# Fitting a minibinder to a Chloroflexota peptidase A2 protein

The target, from a peptidase A2 domain-containing protein of a Chloroflexota bacterium: MRNPYSQDYAPPMPILKIRLSFPGQAPITDELTAIVDTGSDGTIAPPRFIAPFRSDETDRTWLVSPWGERRLEMVYVLDIHIGSLCLPSVRVVKDSRGKELILGRDVLNKLRVLLDGPAQTTEILEPKSKRK

The starting design, a 93-residue minibinder: KKKRKVIKMTYDIEGGSVTVYIIVSDGNVTVTIVIHRDDDGVVILQFKIRIEDGKVEVEGSVEEDDKDVEFDEEIIEIIKKAVKIGIEILKKQ

Here is the predicted structure of the unmutated complex.
């Protein structure tokens, strides 16, 4: 799977196209643009990205900005679909003041991601088959 | 494990789109309406529908990007239809 960087940013931003679902179910959102952000501990989403899941608010956690400001936000447990891959039961924190869907290290550490700067593409690399 | 039925409908409108999600879980119906306009931000409406004391009760909420919200008649009819469908689904549960 390959996605070009978003040109809405200067310099261009690595992104992945994802879809979201309730746990164990098929994706229900349209394709969403998510920022690849290794600087973020967790995955966060503004309300427009997670609107259909508001019926399933489960928990609250503190969302901490890079400047140390914190805010209490709702947590949603969702499946994240990236191409044919499904990452089950990811804790997605609502970002009521943010504008961007951000994939943090909770997601990125489960993937082999190639950021090809000269090509300006993000690619999910397939793992090699293992004999086990 | 909680299982939800999801009904999704998408409408093209002048200058944007409207997506309706009707989510049915454990005798509750939630209608979520996402209104996206090309020049405007996004408006999210949610209607929680339940039966209390034999009556249908609808609790609505709105979440918006930072703008004044005006709905033309095309959008208002979509909203009314979506809520009506949600109510009918709940009554059949």
């Amino acid at each position: 799977m390959r996605n070009p960087y978003s040109q809405d940013y200067a310099p261009p931003m690595p992104i992945l196209k994802i879809r979201l679902s309730f746990p164990g179910q098929a994706p229900i959102t349209d394709e969403l643009t998510a920022i690849v952000d290794t600087g973020s501990d967790g995955t966060i989403a503004p309300p427009r990205f997670i609107a259909p899941f508001r019926s399933d608010e489960t928990d609250r956690t503190w969302l901490v900005s890079p400047w140390g400001e914190r805010r209490l936000e709702m947590v949603y447990v969702l499946d994240i679909h990236i191409g044919s891959l499904c990452l089950p039961s990811v804790r997605v924190v609502k970002d009521s003041r943010g504008k961007e869907l951000i994939l943090g290290r909770d997601v990125l550490n489960k993937l082999r991601v190639l950021l090809d700067g000269p090509a300006q593409t993000t690619e999910i690399l397939e793992p090699k088959s293992k004999r086990k | 494990k909680k299982k939800r039925k999801v009904i999704k409908m998408t409408y093209d409108i002048e200058g944007g789109s409207v997506t309706v999600y009707i989510i049915v879980s454990d005798g509750n119906v939630t209608v979520t309406i996402v209104i996206h306009r090309d020049d405007d931000g996004v408006v999210i409406l949610q209607f929680k529908i339940r039966i209390e004391d034999g009556k249908v009760e609808v609790e609505g909420s709105v979440e918006e990007d930072d703008k004044d919200v005006e709905f033309d008649e095309e959008i208002i009819e979509i909203i009314k239809k979506a809520v009506k469908i949600g109510i009918e689904i709940l009554k059949k549960q």

The target site consists mostly of loops. It offers nonpolar surface at Phe22, Ile28, Pro47, Ala51 and Pro52, negative charges at Asp30 and Asp56, and positive charges at Arg48, Arg54 and Lys94. The binder, which carries all the mutations, meets it mainly with side chains from five strands. Every structure and binding effect described here is computed, and none has been measured.

## The early strands and the central sheet

What happens with K2A+K3E+V6A? The binder's Lys2 and Lys3 only graze the target, while Val6, on the first strand, rests against target Phe22 and Ile28. Predicted affinity falls. Ala6 reaches only Ile28, and the binder loses hydrogen bonds to target Gln25 and Ile28. Valine's bulk may help seat the strand, though the lysine mutations could also contribute.

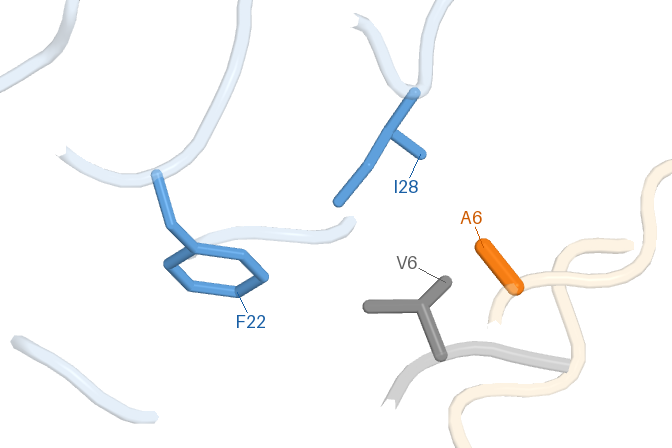
V6A beside Phe22 and Ile28, with the old side chain gray, the new one orange and target residues blue. Only one of the repeated predictions is pictured each time, with dashes for its possible hydrogen bonds; some don't hold up in repeat predictions, and the text doesn't count them.

How about R4H+K8Y+Q46P? Binder Arg4 touches target Phe22 and Gln25 and pairs with Asp56, binder Lys8 pairs with target Asp30, and binder Gln46 makes only glancing contact. Computed binding goes down sharply, and the model finds no reliable placement. Two salt bridges are at stake, and proline, lacking a backbone NH, may disrupt the fourth strand.

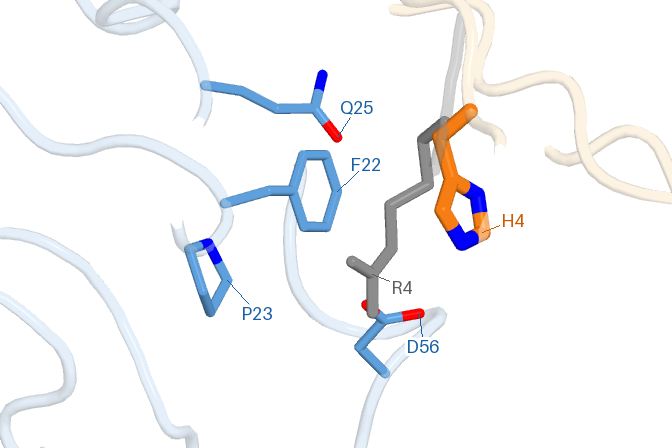
R4H, laid onto the earlier pose, near target Phe22, Gln25 and Asp56.

What do larger side chains do in V34Y+Q46R+S61R? The original residues, on the third to fifth strands, lightly brush the target around Ala51 and Arg54. This variant is far less likely to bind, by the model. Its pose is uncertain, but crowding and repulsion from target Arg54 are plausible causes.

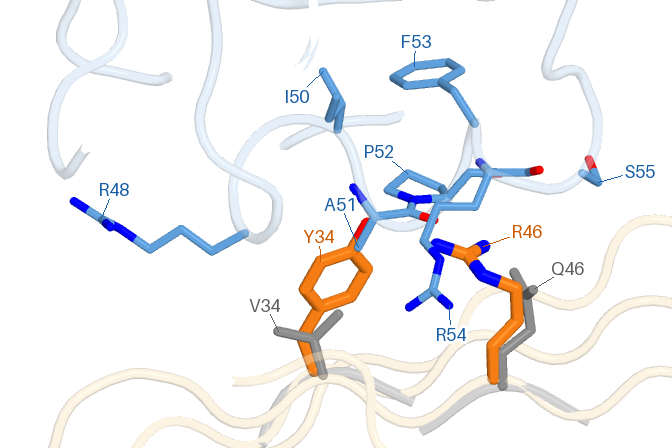
Q46R and V34Y, laid onto the earlier pose, near target Ala51, Arg54 and Ser55.

What would you expect from I23A+I44H+E63N? Binder Ile23 touches target Phe22, Ile44 covers target Pro47, Arg48 and Ala51, and Glu63 forms salt bridges with target Arg54 and Lys94. Predicted affinity falls steeply, leaving no dependable pose. Giving up two hydrophobic side chains and a charge probably weakens several anchors at once.

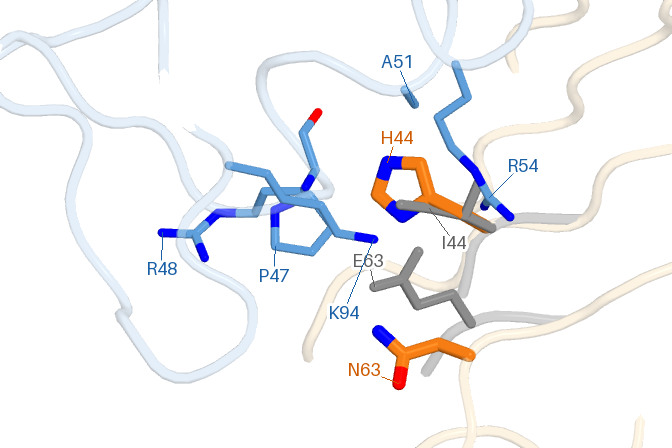
I44H and E63N, laid onto the earlier pose, by target Pro47, Ala51, Arg54 and Lys94.

And R4I+K8E+I23V? This replaces the binder's partners for target Asp56 and Asp30 and shortens a side chain against target Phe22. The variant is predicted to bind much more weakly and cannot be placed with confidence. Glu8 may repel target Asp30, though its effect is not isolated.

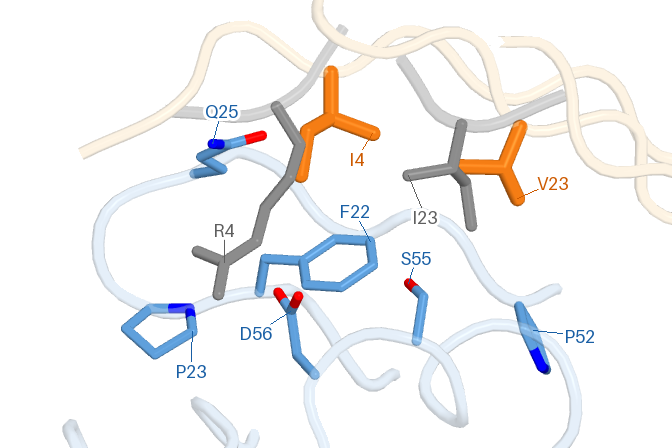
R4I and I23V with target Phe22, Gln25, Pro52 and Asp56.

## Around the target's prolines and nearby charges

Where does Y21L+T32S+Q46E lead? Binder Tyr21, on the second strand, lies against target Pro52, Thr32 meets target Ala51, and Gln46 skims target Arg54. Computed binding goes far down. With no trustworthy pose, we can only suspect the lost ring, since aromatic faces often pack well against proline.

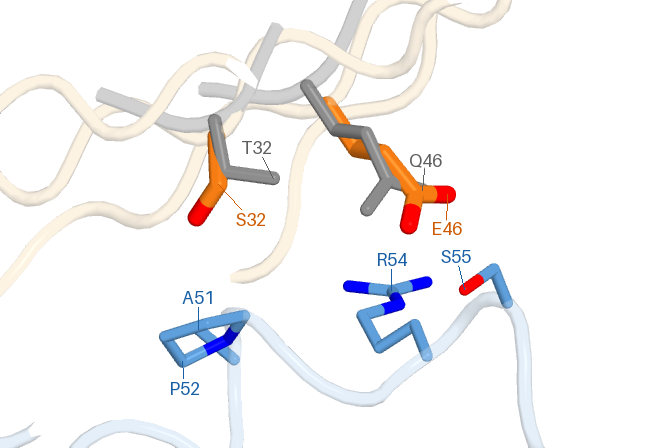
Q46E and T32S near target Ala51, Pro52 and Arg54.

What if the ring stays, in Y21F+E63N? Binder Tyr21 contacts target Pro52, and Glu63 touches target Pro47 besides making its salt bridges. Predicted affinity falls a long way. Phe21 keeps target Pro52 and adds Ile28, but Asn63 holds nothing steadily, which points toward the missing negative charge.

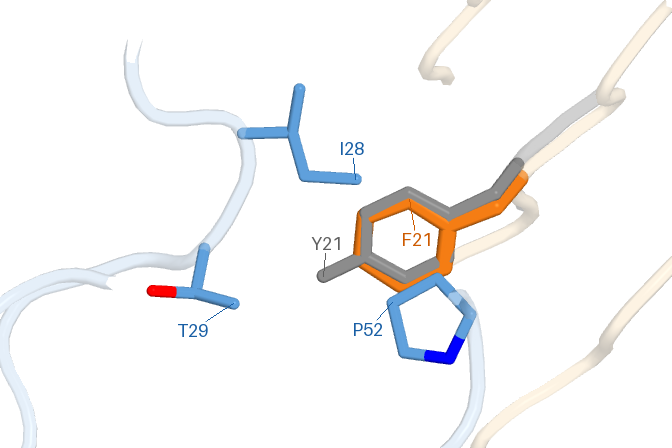
Y21F beside target Ile28 and Pro52.

And if that charge stays too, in K8L+Y21F+E63D? Along with Tyr21 and Glu63, this changes binder Lys8, which bonds to target Asp30 and the Ile28 backbone. The design is predicted to bind more weakly. Leu8 has no lasting contact, Phe21 stays on target Pro52, and Asp63 keeps both salt bridges but leaves target Pro47. The milder loss than in the previous trial fits a need for an acid at 63.

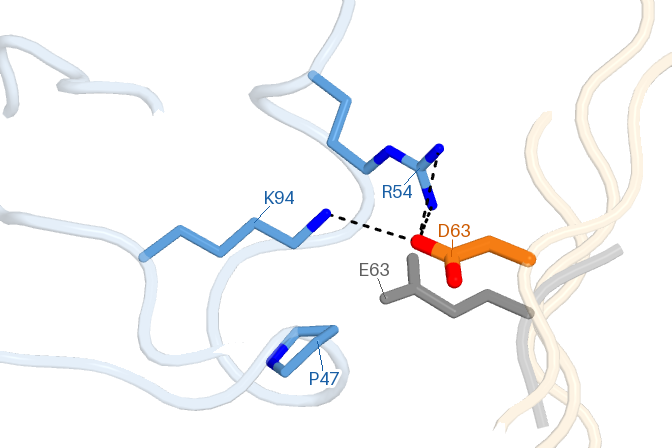
E63D among target Pro47, Arg54 and Lys94.

What comes of K2R+T32S? Binder Lys2 grazes target Gln25 and Asp56, while Thr32 sits against target Ala51. Predicted affinity is essentially unchanged, so the starting design remains the best design so far. Arg2 stays peripheral, and Ser32 hydrogen-bonds to the backbone of target Ala51, perhaps offsetting the lost methyl group.

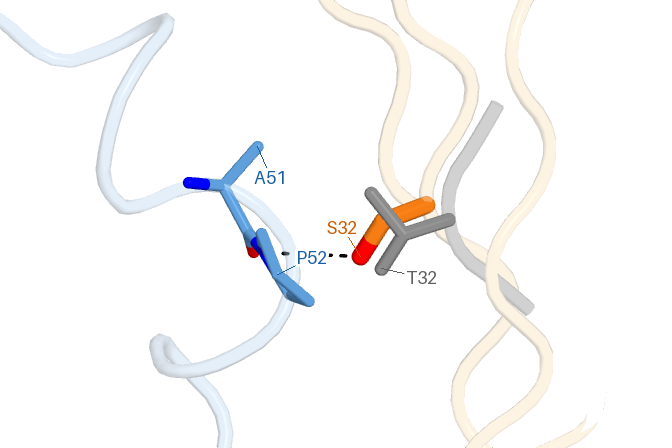
T32S next to target Ala51 and Pro52.

How does K8R+I44K fare? Binder Lys8 pairs with target Asp30, and Ile44 lies over target Pro47, Arg48 and Ala51. By the model, binding becomes much less likely, and no convincing pose emerges. Lys44 is the likelier cause, since it would put a positive charge on nonpolar surface beside an arginine.

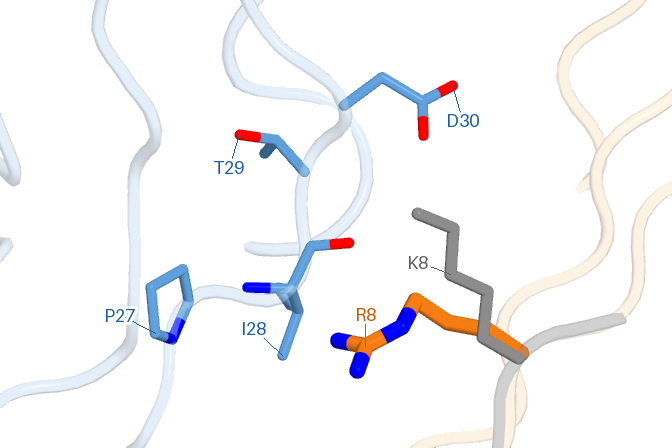
K8R, laid onto the earlier pose, near target Ile28 and Asp30.

## The loop at position 4 and the strands beyond

What about R4H+T32V? Binder Arg4 spans target Phe22, Gln25 and Asp56, and Thr32 contacts target Ala51. Predicted affinity rises, and both mutations are carried forward. His4 keeps the Phe22 contact and the backbone bond to Gln25, and trades the salt bridge for hydrogen bonds to Gln25 and Asp56. Val32 stays on Ala51, while binder Gln46 gains a hydrogen bond to target Arg54. Histidine's polar ring, valine's nonpolar match to alanine, or both may be responsible.

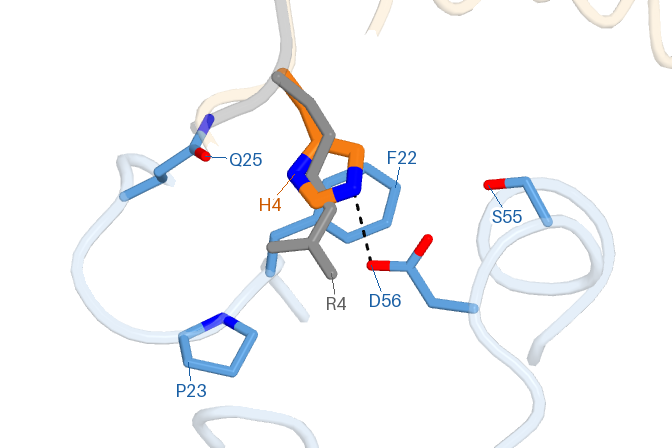
R4H with target Phe22, Gln25 and Asp56.

From this design, what does H4T+K8H+Q46E do? It alters that histidine's network, binder Lys8's pairing with target Asp30, and Gln46's bond to target Arg54. Computed binding goes down heavily. His8 hydrogen-bonds to target Ile28 and Asp30, and Glu46 forms a salt bridge with Arg54, but Thr4 retains only Phe22. Binder Val6 and Ile23 both lose Phe22, suggesting that His4 helps hold this region in place.

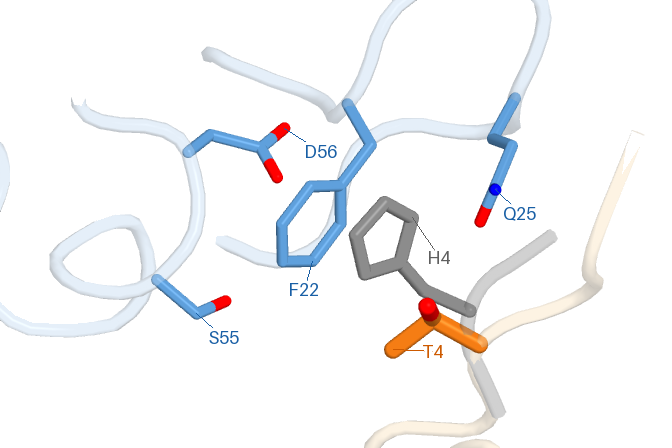
H4T near target Phe22, Gln25 and Asp56.

What follows from Y21K+D65Q? Binder Tyr21 rests on target Pro52, and Asp65, in a loop, pairs with target Arg48. The variant is predicted to bind far more weakly, with no credible placement. Losing the ring and the salt bridge could each matter.

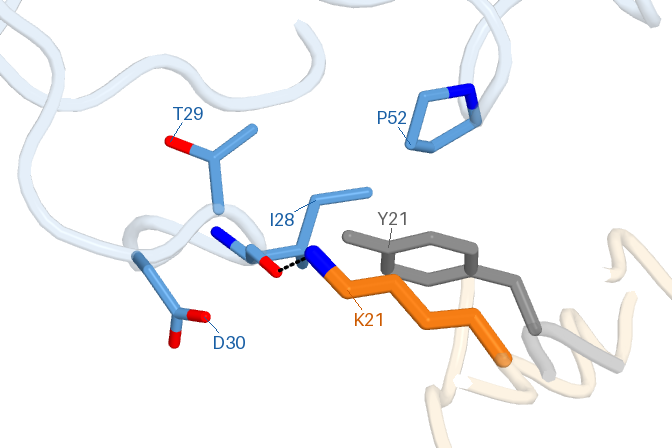
Y21K near target Ile28, Asp30 and Pro52.

How would you call Y21F+E63R+D65Y? The ring on target Pro52 loses its hydroxyl, and the binder acids facing target Arg48, Arg54 and Lys94 are replaced. Predicted affinity falls greatly. The binder shifts, bringing Phe21 to target Pro23 and Arg63 to target Gly24, while Tyr65 finds no stable partner. The basic patch probably no longer holds this end of the binder.

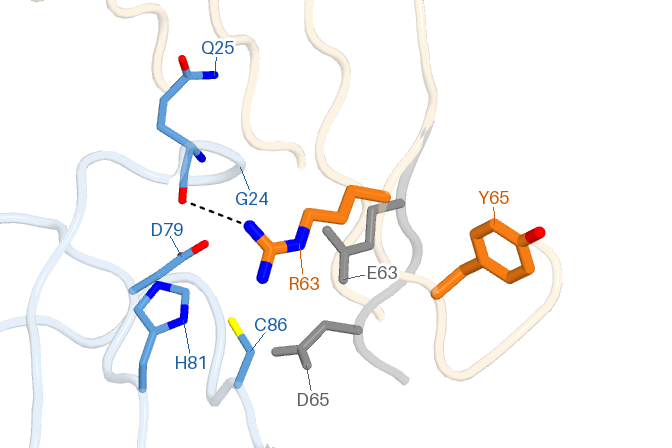
E63R and D65Y, with the old binder laid onto the new pose, near target Gly24 and Gln25.

## The sheet facing target Ile28, Pro52 and Arg54

What is the effect of K5E+K8I+Y21W? Binder Lys5 has no regular partner, Lys8 bonds to target Ile28 and Asp30, and Tyr21 touches target Pro52. Computed binding goes up, making this the best design so far. Trp21 spans Ile28 and Pro52 and hydrogen-bonds to the Ile28 backbone, as Lys8 used to. Ile8 also leans on Ile28, Glu5 stays free, and binder Thr30 and Val32 gain contact with target Ser55 and Pro52, respectively. The indole plausibly takes over a polar job and lets position 8 turn hydrophobic.

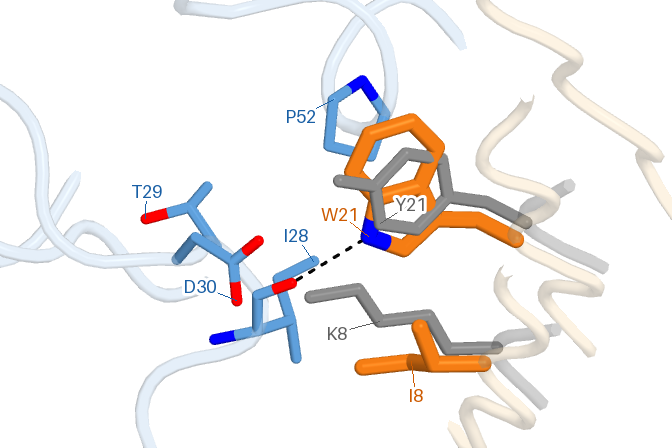
Y21W and K8I with target Ile28, Asp30 and Pro52.

What then of K2L+W21F? Binder Lys2 now pairs with target Asp56, and Trp21 bridges target Ile28 and Pro52. Predicted affinity falls. Leu2 merely brushes target Gln25, Phe21 keeps only Pro52, and binder His4 and Val32 lose a Gln25 hydrogen bond and the Pro52 contact, respectively. Phenylalanine lacks the indole's reach and NH, which may explain this, along with the lost salt bridge.

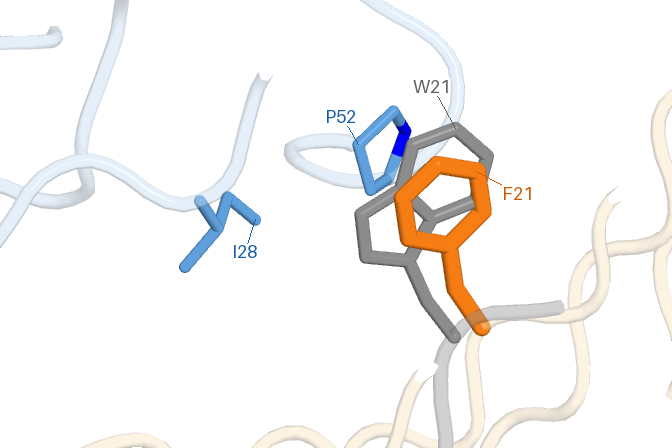
W21F beside target Ile28 and Pro52.

Which way does T10K+S25H+Q46E go? Binder Thr10 and Ser25 make no steady contact, and Gln46 at this point only skims target Arg54 and Ser55. The design is predicted to bind more tightly, and all three mutations are kept. Lys10 pairs with target Asp30, Glu46 pairs with target Arg54, and His25 grazes target Asp56. Binder Asp65 regains target Arg48, while binder Lys2 loses its salt bridge and Thr30 its packing. Charge matching is the likely gain, although Q46E also appeared in two much poorer combinations, so its company seems to matter.

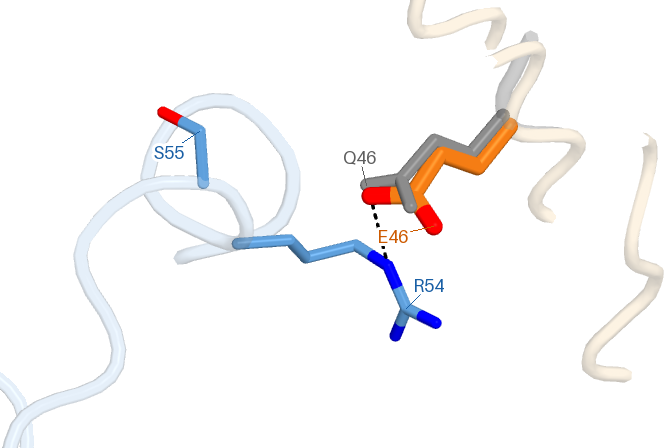
Q46E beside target Arg54 and Ser55.

What do you make of V6A+K10A+I23M? Binder Val6 touches target Phe22 and Ile28, Lys10 pairs with target Asp30, and Ile23 contacts target Phe22 and Pro52. The variant is much less likely to bind, by the model, and its placement is unresolved. Disturbed packing around Phe22 may compound the loss of a salt bridge.

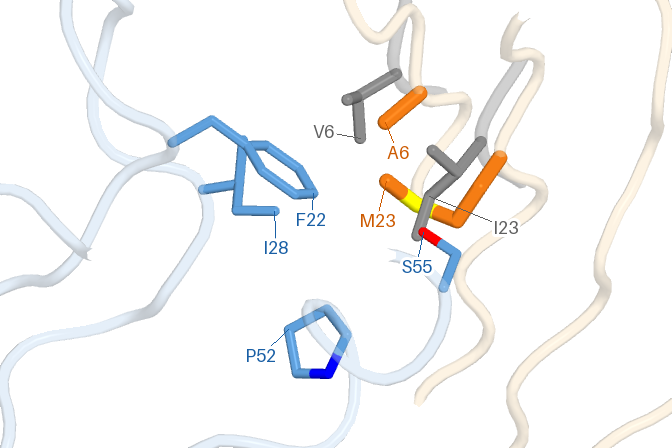
I23M and V6A near target Phe22, Ile28 and Pro52.

## The whole interface

The best design overall comes from the T10K+S25H+Q46E trial and differs from the start by R4H+K5E+K8I+T10K+Y21W+S25H+T32V+Q46E. It is predicted to bind far more tightly than the starting design, with a confidently modelled interface.

Its sequence: KKKHEVIIMKYDIEGGSVTVWIIVHDGNVTVVIVIHRDDDGVVILEFKIRIEDGKVEVEGSVEEDDKDVEFDEEIIEIIKKAVKIGIEILKKQ

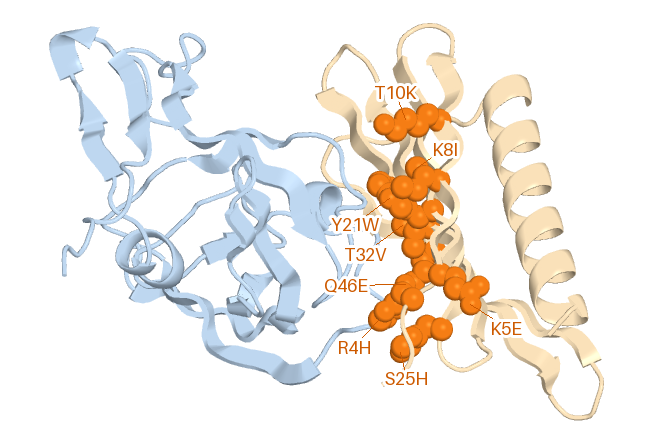
The final complex, with the target pale blue, the binder pale orange and side chains that differ from the start as orange spheres.

So what does this target want from a binder? The predictions favor a hydrophobic center of branched side chains: binder Val6, Ile8 and Ile23 around target Phe22 and Ile28, and binder Val32, Val42 and Ile44 along the target stretch from Pro47 to Pro52. They also favor rings that both pack and hydrogen-bond, with Trp21 across target Ile28 and Pro52, and His4 among target Phe22, Gln25 and Asp56.

Around that center they favor complementary charges: Lys10 for target Asp30, Glu46 for target Arg54, Glu63 for target Arg54 and Lys94, and Asp65 for target Arg48.

They disfavor combinations that shrink binder position 6 or 23, remove the ring at 21, make 44 polar, put proline or arginine at 46, or strip the acid from 63 or 65. Since every trial changes several residues, each of these single-position preferences remains an inference.